The target is the DUF6455 domain-containing protein from Roseivivax (the sequence may be one domain of it): MVSRKIRDKHETLVSRMADTLGLDLEELGQRGLFPSAERDDAILSCLGCTQLGSCEAFLLDTVAADAAPPYCRNAERFATLSDKAR
The starting binder, a minibinder of 70 residues: NPEDEGLTEADKEFIDRFSEMMYEMMQSFLKLFEKLGLEDEFKEFNREYLEQWDAMERALRDEFRKKNQQ

Nothing here was measured in a binding experiment; the structures and the effects of the substitutions are all computed predictions.

The first step combines p.Glu20Ile and p.Tyr23His, both in helix 1. Once they are introduced, the binder is predicted to bind the target more loosely, so the parent sequence stays as it is. In the parent, the binder's Tyr23 lies against the target's Ile6 and Leu47, while Glu20 only grazes Ile6. The model settles on no reliable placement for the variant, so its new contacts cannot be read. Histidine is smaller and more polar than tyrosine, which may suit this hydrophobic spot poorly, but the two substitutions are not separated.

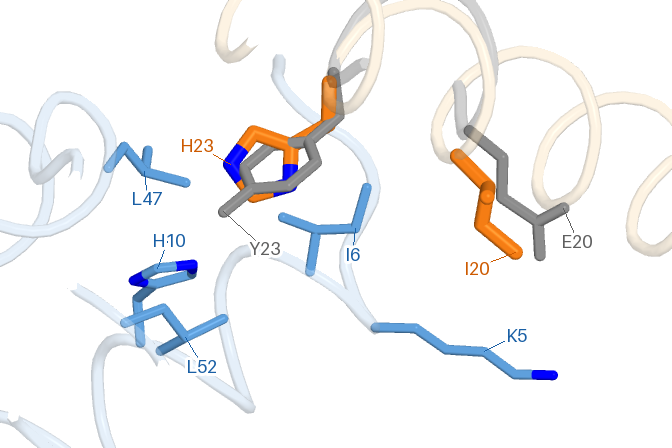
Close-up of p.Tyr23His and p.Glu20Ile with the target's Lys5, Ile6, His10, Leu47 and Leu52; old side chains are gray, new ones orange and the target's residues blue. Throughout, dashed lines are the polar contacts of just the one model drawn; the text goes by what most predictions agree on, which may be fewer bonds.

The next step pairs p.Met26Leu with p.Glu34Lys, again in helix 1. The predicted interface after both is plausibly far less stable, and neither is kept. The binder's Glu34 hydrogen-bonds to the target's Thr50 and rests against it; Met26 makes only slight contact with Leu47. No trustworthy placement emerges for the variant. Lysine reverses the charge at position 34, near the target's Arg73, and repulsion there is a possible cause, though p.Met26Leu could also contribute.

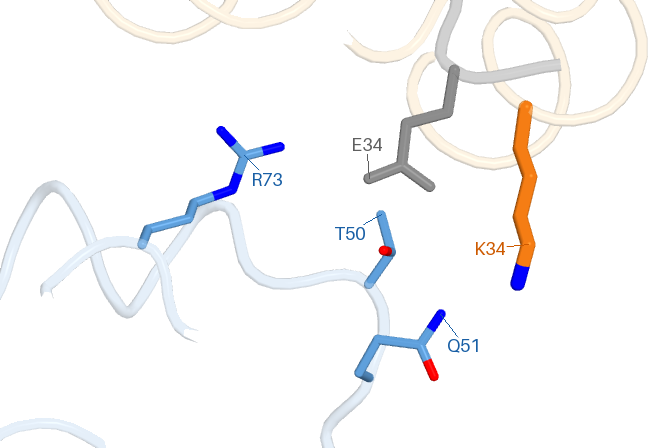
Close-up of p.Glu34Lys with the target's Thr50, Gln51 and Arg73.

Step three joins p.Tyr23Ile in helix 1 and p.Leu50Val in helix 2. Taken together, they are predicted to disfavor binding strongly, and the parent sequence is unchanged. Tyr23 again starts against the target's Ile6 and Leu47, and Leu50 against Leu44. The variant has no dependable modelled placement. Isoleucine is hydrophobic but, like histidine, smaller than tyrosine, so lost bulk at position 23 may matter; the shortened side chain at position 50 is an alternative explanation.

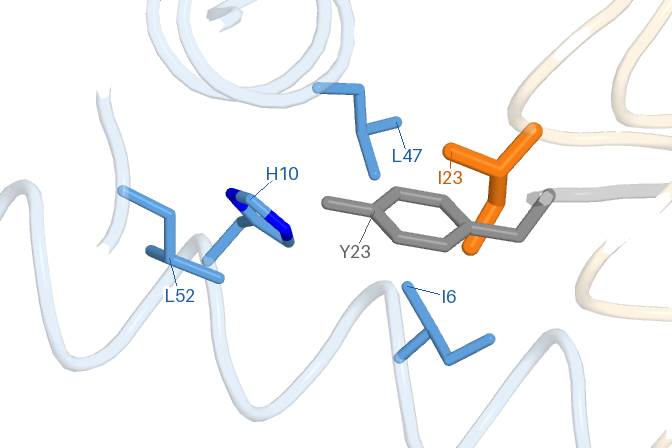
Close-up of p.Tyr23Ile with the target's Ile6, His10, Leu47 and Leu52.

Step four brings in p.Ser19Gln, in helix 1, and p.Asp54Ser, in helix 2. Once both are present, the binder is predicted to bind the target much more loosely, and they are dropped. In the parent, the small Ser19 sits against the target's Ser3, and Asp54 hydrogen-bonds to the backbone of Met1. The model gives no firm placement for the variant. Glutamine may be too large beside Ser3, and serine removes a negative charge; the step cannot say which weighs more.

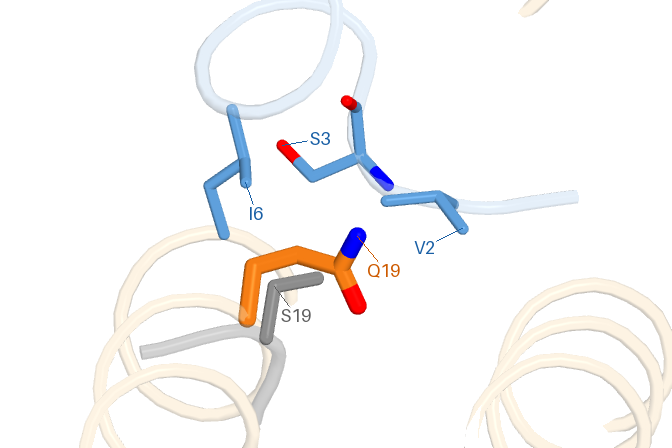
Close-up of p.Ser19Gln with the target's Val2, Ser3 and Ile6.

Step five makes two neighboring substitutions in helix 2, p.Asn46Glu and p.Arg47Lys. The interface with the target after both is predicted to be more stable, and both enter the parent sequence. Asn46 only brushes the target's Leu44 and Gly48, whereas Glu46 forms a salt bridge with Arg73. Position 47 has no lasting contact before or after. The new pairing of opposite charges is a likely contributor, but the two substitutions arrive together.

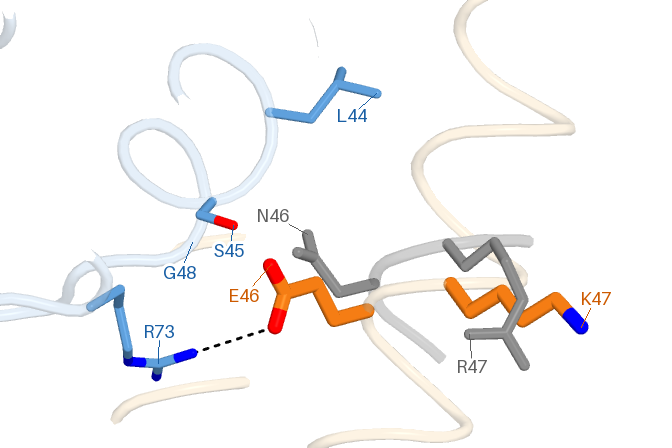
Close-up of p.Asn46Glu and p.Arg47Lys with the target's Leu44, Ser45, Gly48 and Arg73.

Step six is a single substitution in helix 1, p.Leu30Ser. Taken on its own, it is predicted to disfavor binding, and the parent keeps Leu30. The leucine rests on the target's Gly48; the serine instead hydrogen-bonds to the backbone of Gly48 and to Arg73. Elsewhere, the binder's Tyr23 gains a hydrogen bond to His10, while Asn1 loses its contact with Arg4 and Glu57 its contact with Ser3. These mixed changes do not clearly explain the result.

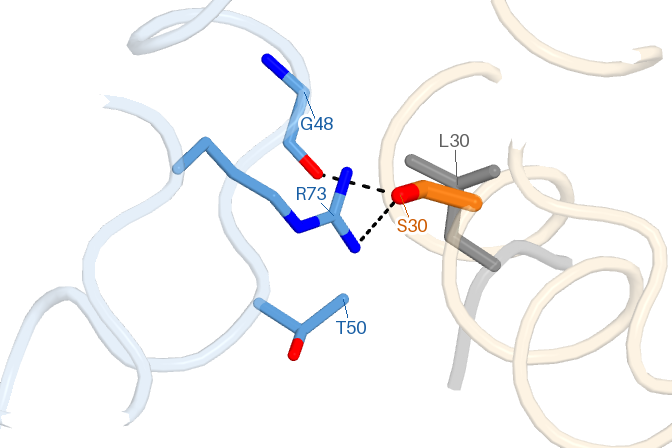
Close-up of p.Leu30Ser with the target's Gly48, Thr50 and Arg73.

Step seven sets p.Ile15Pro in helix 1 alongside p.Glu57Phe in helix 2. Once they are introduced, the binder is predicted to bind the target much more loosely, and the parent sequence stands. Ile15 has no steady target contact at this stage; Glu57 hydrogen-bonds to the backbone of Ser3 and lies against that residue. The variant cannot be placed with confidence. Proline tends to disrupt helices, and phenylalanine replaces a charged, hydrogen-bonding side chain with a nonpolar one. Either could be responsible.

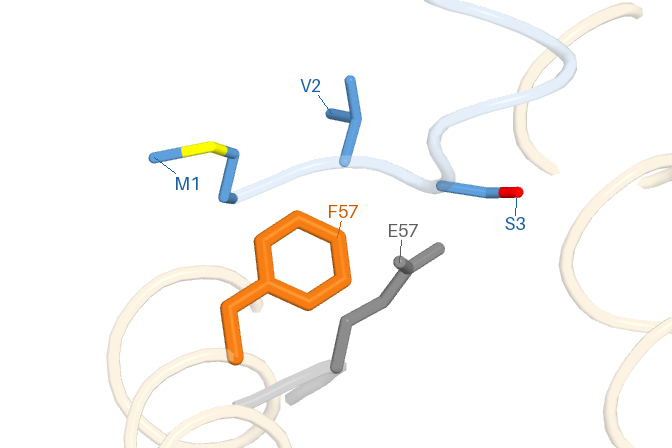
Close-up of p.Glu57Phe, laid onto the earlier design's pose, with the target's Met1, Val2 and Ser3.

Step eight introduces p.Asp4Tyr in the N-terminal loop and p.Phe29Tyr in helix 1. The predicted interface after both is plausibly more stable, and the parent sequence takes them up. The binder's Asp4 has no steady contact, whereas Tyr4 packs against the target's Arg4 and hydrogen-bonds to its backbone. Position 29 touches nothing on the target in either form. The larger aromatic side chain at position 4 plausibly helps, although p.Phe29Tyr is not tested separately.

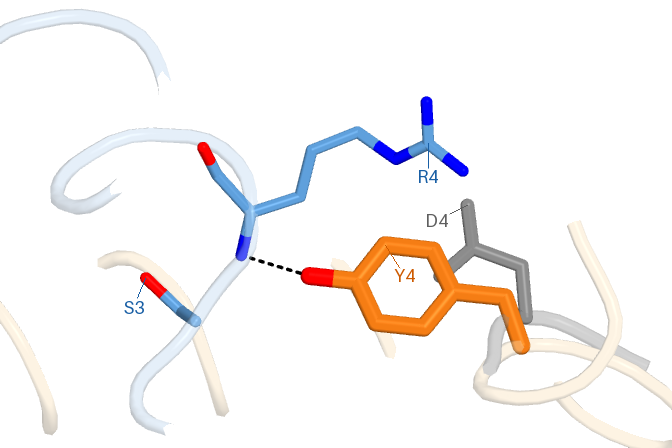
Close-up of p.Asp4Tyr with the target's Ser3 and Arg4.

Step nine returns to p.Leu30Ser, now with p.Leu50Val in helix 2. Taken together, the pair is predicted to favor binding, and both are carried forward. Ser30 again hydrogen-bonds to the backbone of Gly48 and to Arg73. Val50 packs on the target's Leu44, which Leu50 merely grazes along with Leu47. The binder's Lys43 gains a salt bridge with Asp41, though it also lies near the like-charged Arg77; Tyr4 loses its contacts with Arg4. The smaller valine may fit better beside Ser30, but the parent has also changed since p.Leu30Ser was tried alone.

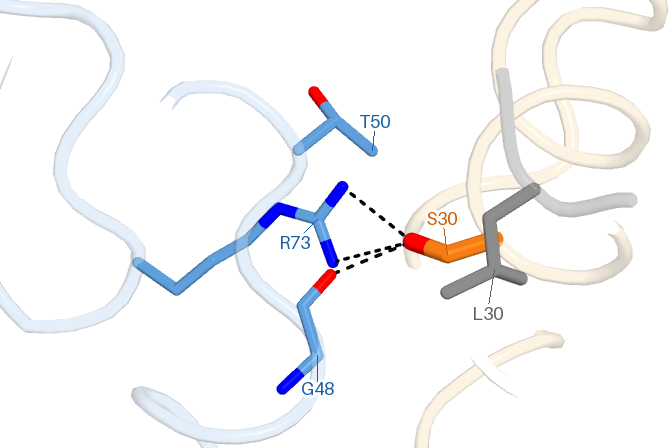
Close-up of p.Leu30Ser with the target's Gly48, Thr50 and Arg73.

Step ten is p.Glu34Ala, in helix 1. Once this substitution is made, the binder is predicted to bind the target more loosely, and Glu34 is retained. The glutamate hydrogen-bonds to the target's Thr50 and forms a salt bridge with Arg73; alanine has no steady contact with either. The binder's Glu3 gains a salt bridge with the target's Arg4, evidently without making up the difference. Losing the negative charge opposite Arg73 is the likely reason.

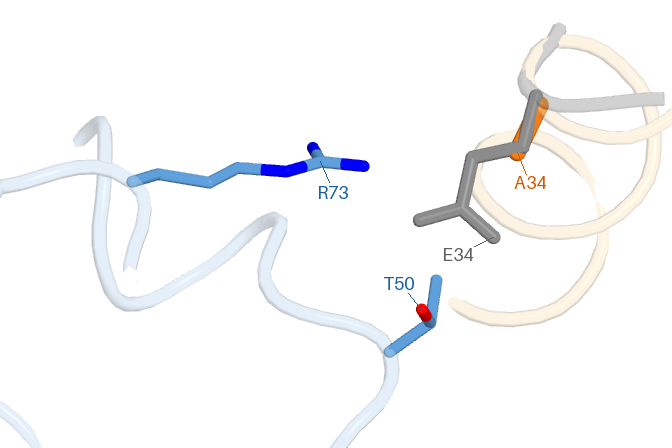
Close-up of p.Glu34Ala with the target's Thr50 and Arg73.

Step eleven is p.Glu39Leu, near the start of helix 2. The interface with the target after this substitution is predicted to be more stable, and Leu39 joins the parent sequence. Glu39 has no steady target contact, and Leu39 only skims Arg73. Tyr23 meanwhile loses its packing against His10. The contacts do not explain the gain.

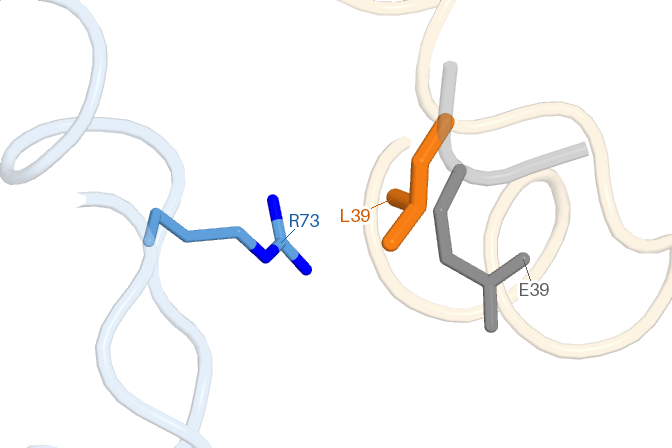
Close-up of p.Glu39Leu with the target's Arg73.

Step twelve combines p.Glu46Trp and p.Asp54Thr, both in helix 2. Taken together, they are predicted to disfavor binding strongly, and neither is retained. Glu46 now packs on the target's Leu44 and hydrogen-bonds to the backbone of Gly48, while Asp54 forms a salt bridge with Arg7. Tryptophan and threonine keep none of this, and the binder's Ser30 and Glu34 also lose their links to Arg73. Removing two negative charges from an arginine-containing surface is a plausible cause.

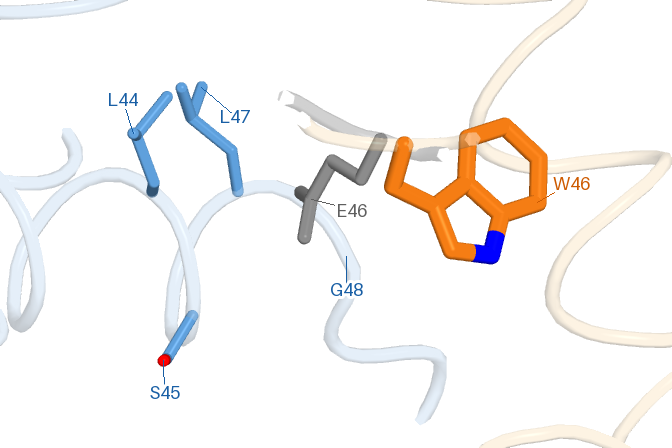
Close-up of p.Glu46Trp with the target's Leu44, Ser45, Leu47 and Gly48.

Step thirteen pairs p.Phe42Tyr with p.Asp54Ser, also in helix 2. Once both are present, the binder is predicted to bind the target much more loosely, and the parent sequence is kept. Phe42 packs on the target's Gly48, but Tyr42 has no steady contact. Ser54 loses the salt bridge with Arg7 and just reaches Val2. The binder's Tyr4 and Ile15 also come away from Met1. The lost charge at position 54 may contribute, as may the added polarity at position 42.

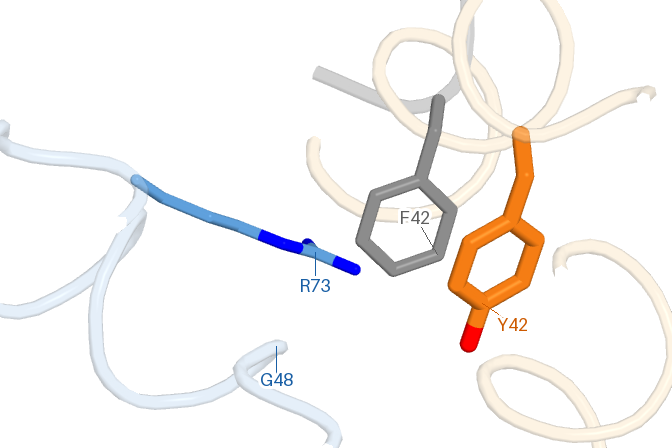
Close-up of p.Phe42Tyr with the target's Gly48 and Arg73.

Step fourteen is p.Leu39Gln, in helix 2. The interface with the target after this substitution is plausibly less stable, according to the prediction, and Leu39 stays. Its slight touch on Arg73 disappears. Tyr4 and Ile15 lose their contacts with Met1, while Tyr23, Glu34 and Trp53 gain packing on His10, Thr50 and Val2 respectively. A nonpolar side chain seems preferable at position 39, but the contacts do not show why.

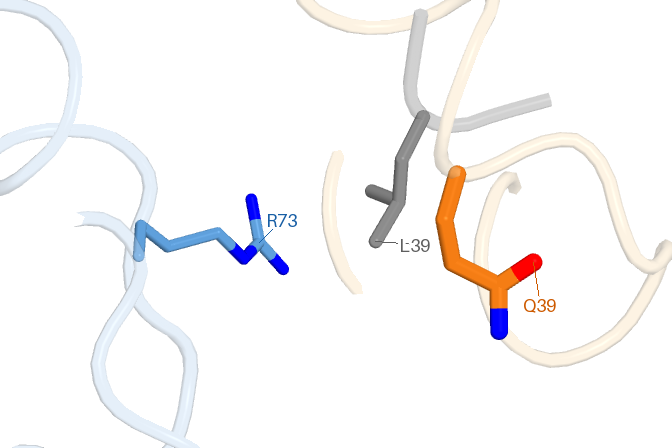
Close-up of p.Leu39Gln with the target's Arg73.

Step fifteen joins p.Glu3Arg in the N-terminal loop and p.Met26Val in helix 1. Taken together, they are predicted to disfavor binding, and the parent is unchanged. Glu3 packs on the target's Met1; Arg3 hydrogen-bonds to Ser3 instead. Met26 packs on Leu47, a contact that the smaller valine does not hold. That lost hydrophobic contact may matter, as may a positive charge placed near the target's Arg4.

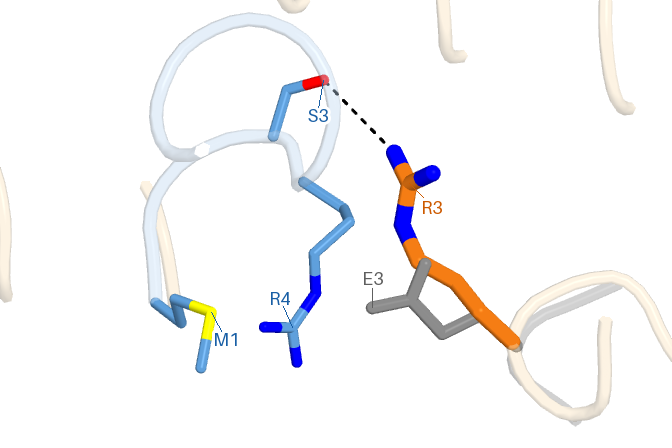
Close-up of p.Glu3Arg with the target's Met1, Ser3 and Arg4.

Step sixteen makes p.Glu46Asp and p.Glu57Leu in helix 2. Once they are introduced, the binder is predicted to bind the target much more loosely, and both are rejected. Asp46 only grazes Leu44 and Gly48, without the hydrogen bond of Glu46. Leu57 packs on Val2 but gives up a hydrogen bond to Ser3. The whole binder shifts, and Asp16 and Gln27 lose hydrogen bonds to the backbones of Val2 and Leu47. Aspartate's shorter side chain may reach less well, but the shift blurs any single cause.

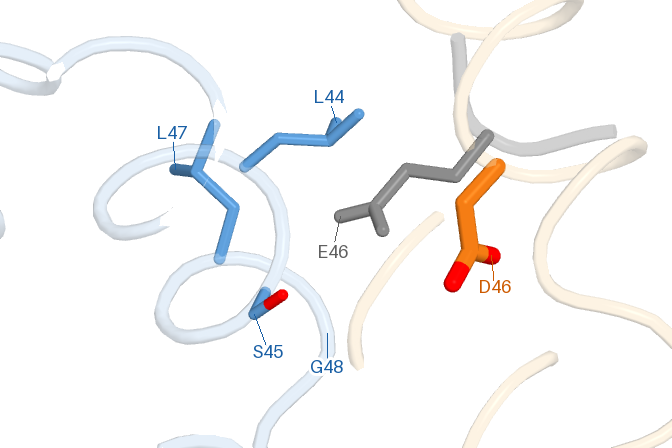
Close-up of p.Glu46Asp with the target's Leu44, Ser45, Leu47 and Gly48.

The best design is the parent sequence as it stands after p.Glu39Leu, predicted to be far better than the starting binder: NPEYEGLTEADKEFIDRFSEMMYEMMQSYSKLFEKLGLLDEFKEFEKEYVEQWDAMERALRDEFRKKNQQ

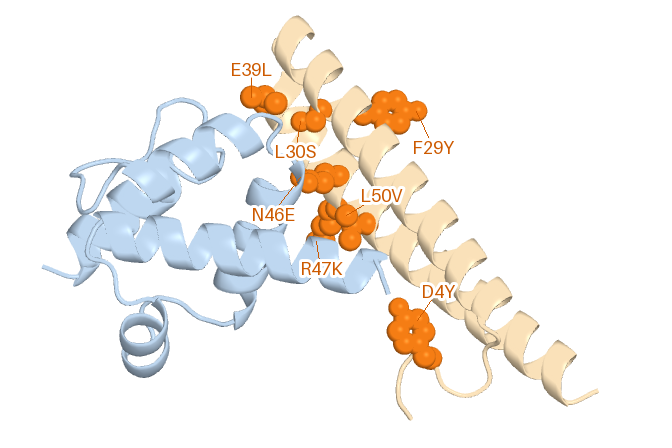
The whole final complex, with the target pale blue, the binder pale orange and the side chains that differ from the start shown as orange spheres.

For this target, the predictions favor a hydrophobic core flanked by well-placed acids. On the binder, Tyr23 serves the target's Ile6 and Leu47 and can hydrogen-bond to His10; both smaller replacements fare worse, though always in company. Met26, Phe42 and Val50 add packing along Leu47, Gly48 and Leu44. Glu34 has the clearest support: removing its charge alone weakens the predicted interface, so an acid facing Arg73 is worth keeping. Glu46 outperforms asparagine, tryptophan and aspartate, and Asp54, which pairs with Arg7, outperforms serine and threonine, but every one of those comparisons includes a second substitution. Glu57 likewise seems better left polar beside Ser3.

Position 39 favors leucine over both glutamate and glutamine, for reasons the contacts leave open. Serine at position 30 depends on its surroundings: it is unfavorable alone in an earlier parent, favorable later with Val50. The predictions advise against shrinking Tyr23, placing positive charge at position 34, or trading the acids at 46, 54 and 57 for nonpolar or shorter side chains. A new hydrogen bond is no guarantee of a better predicted interface.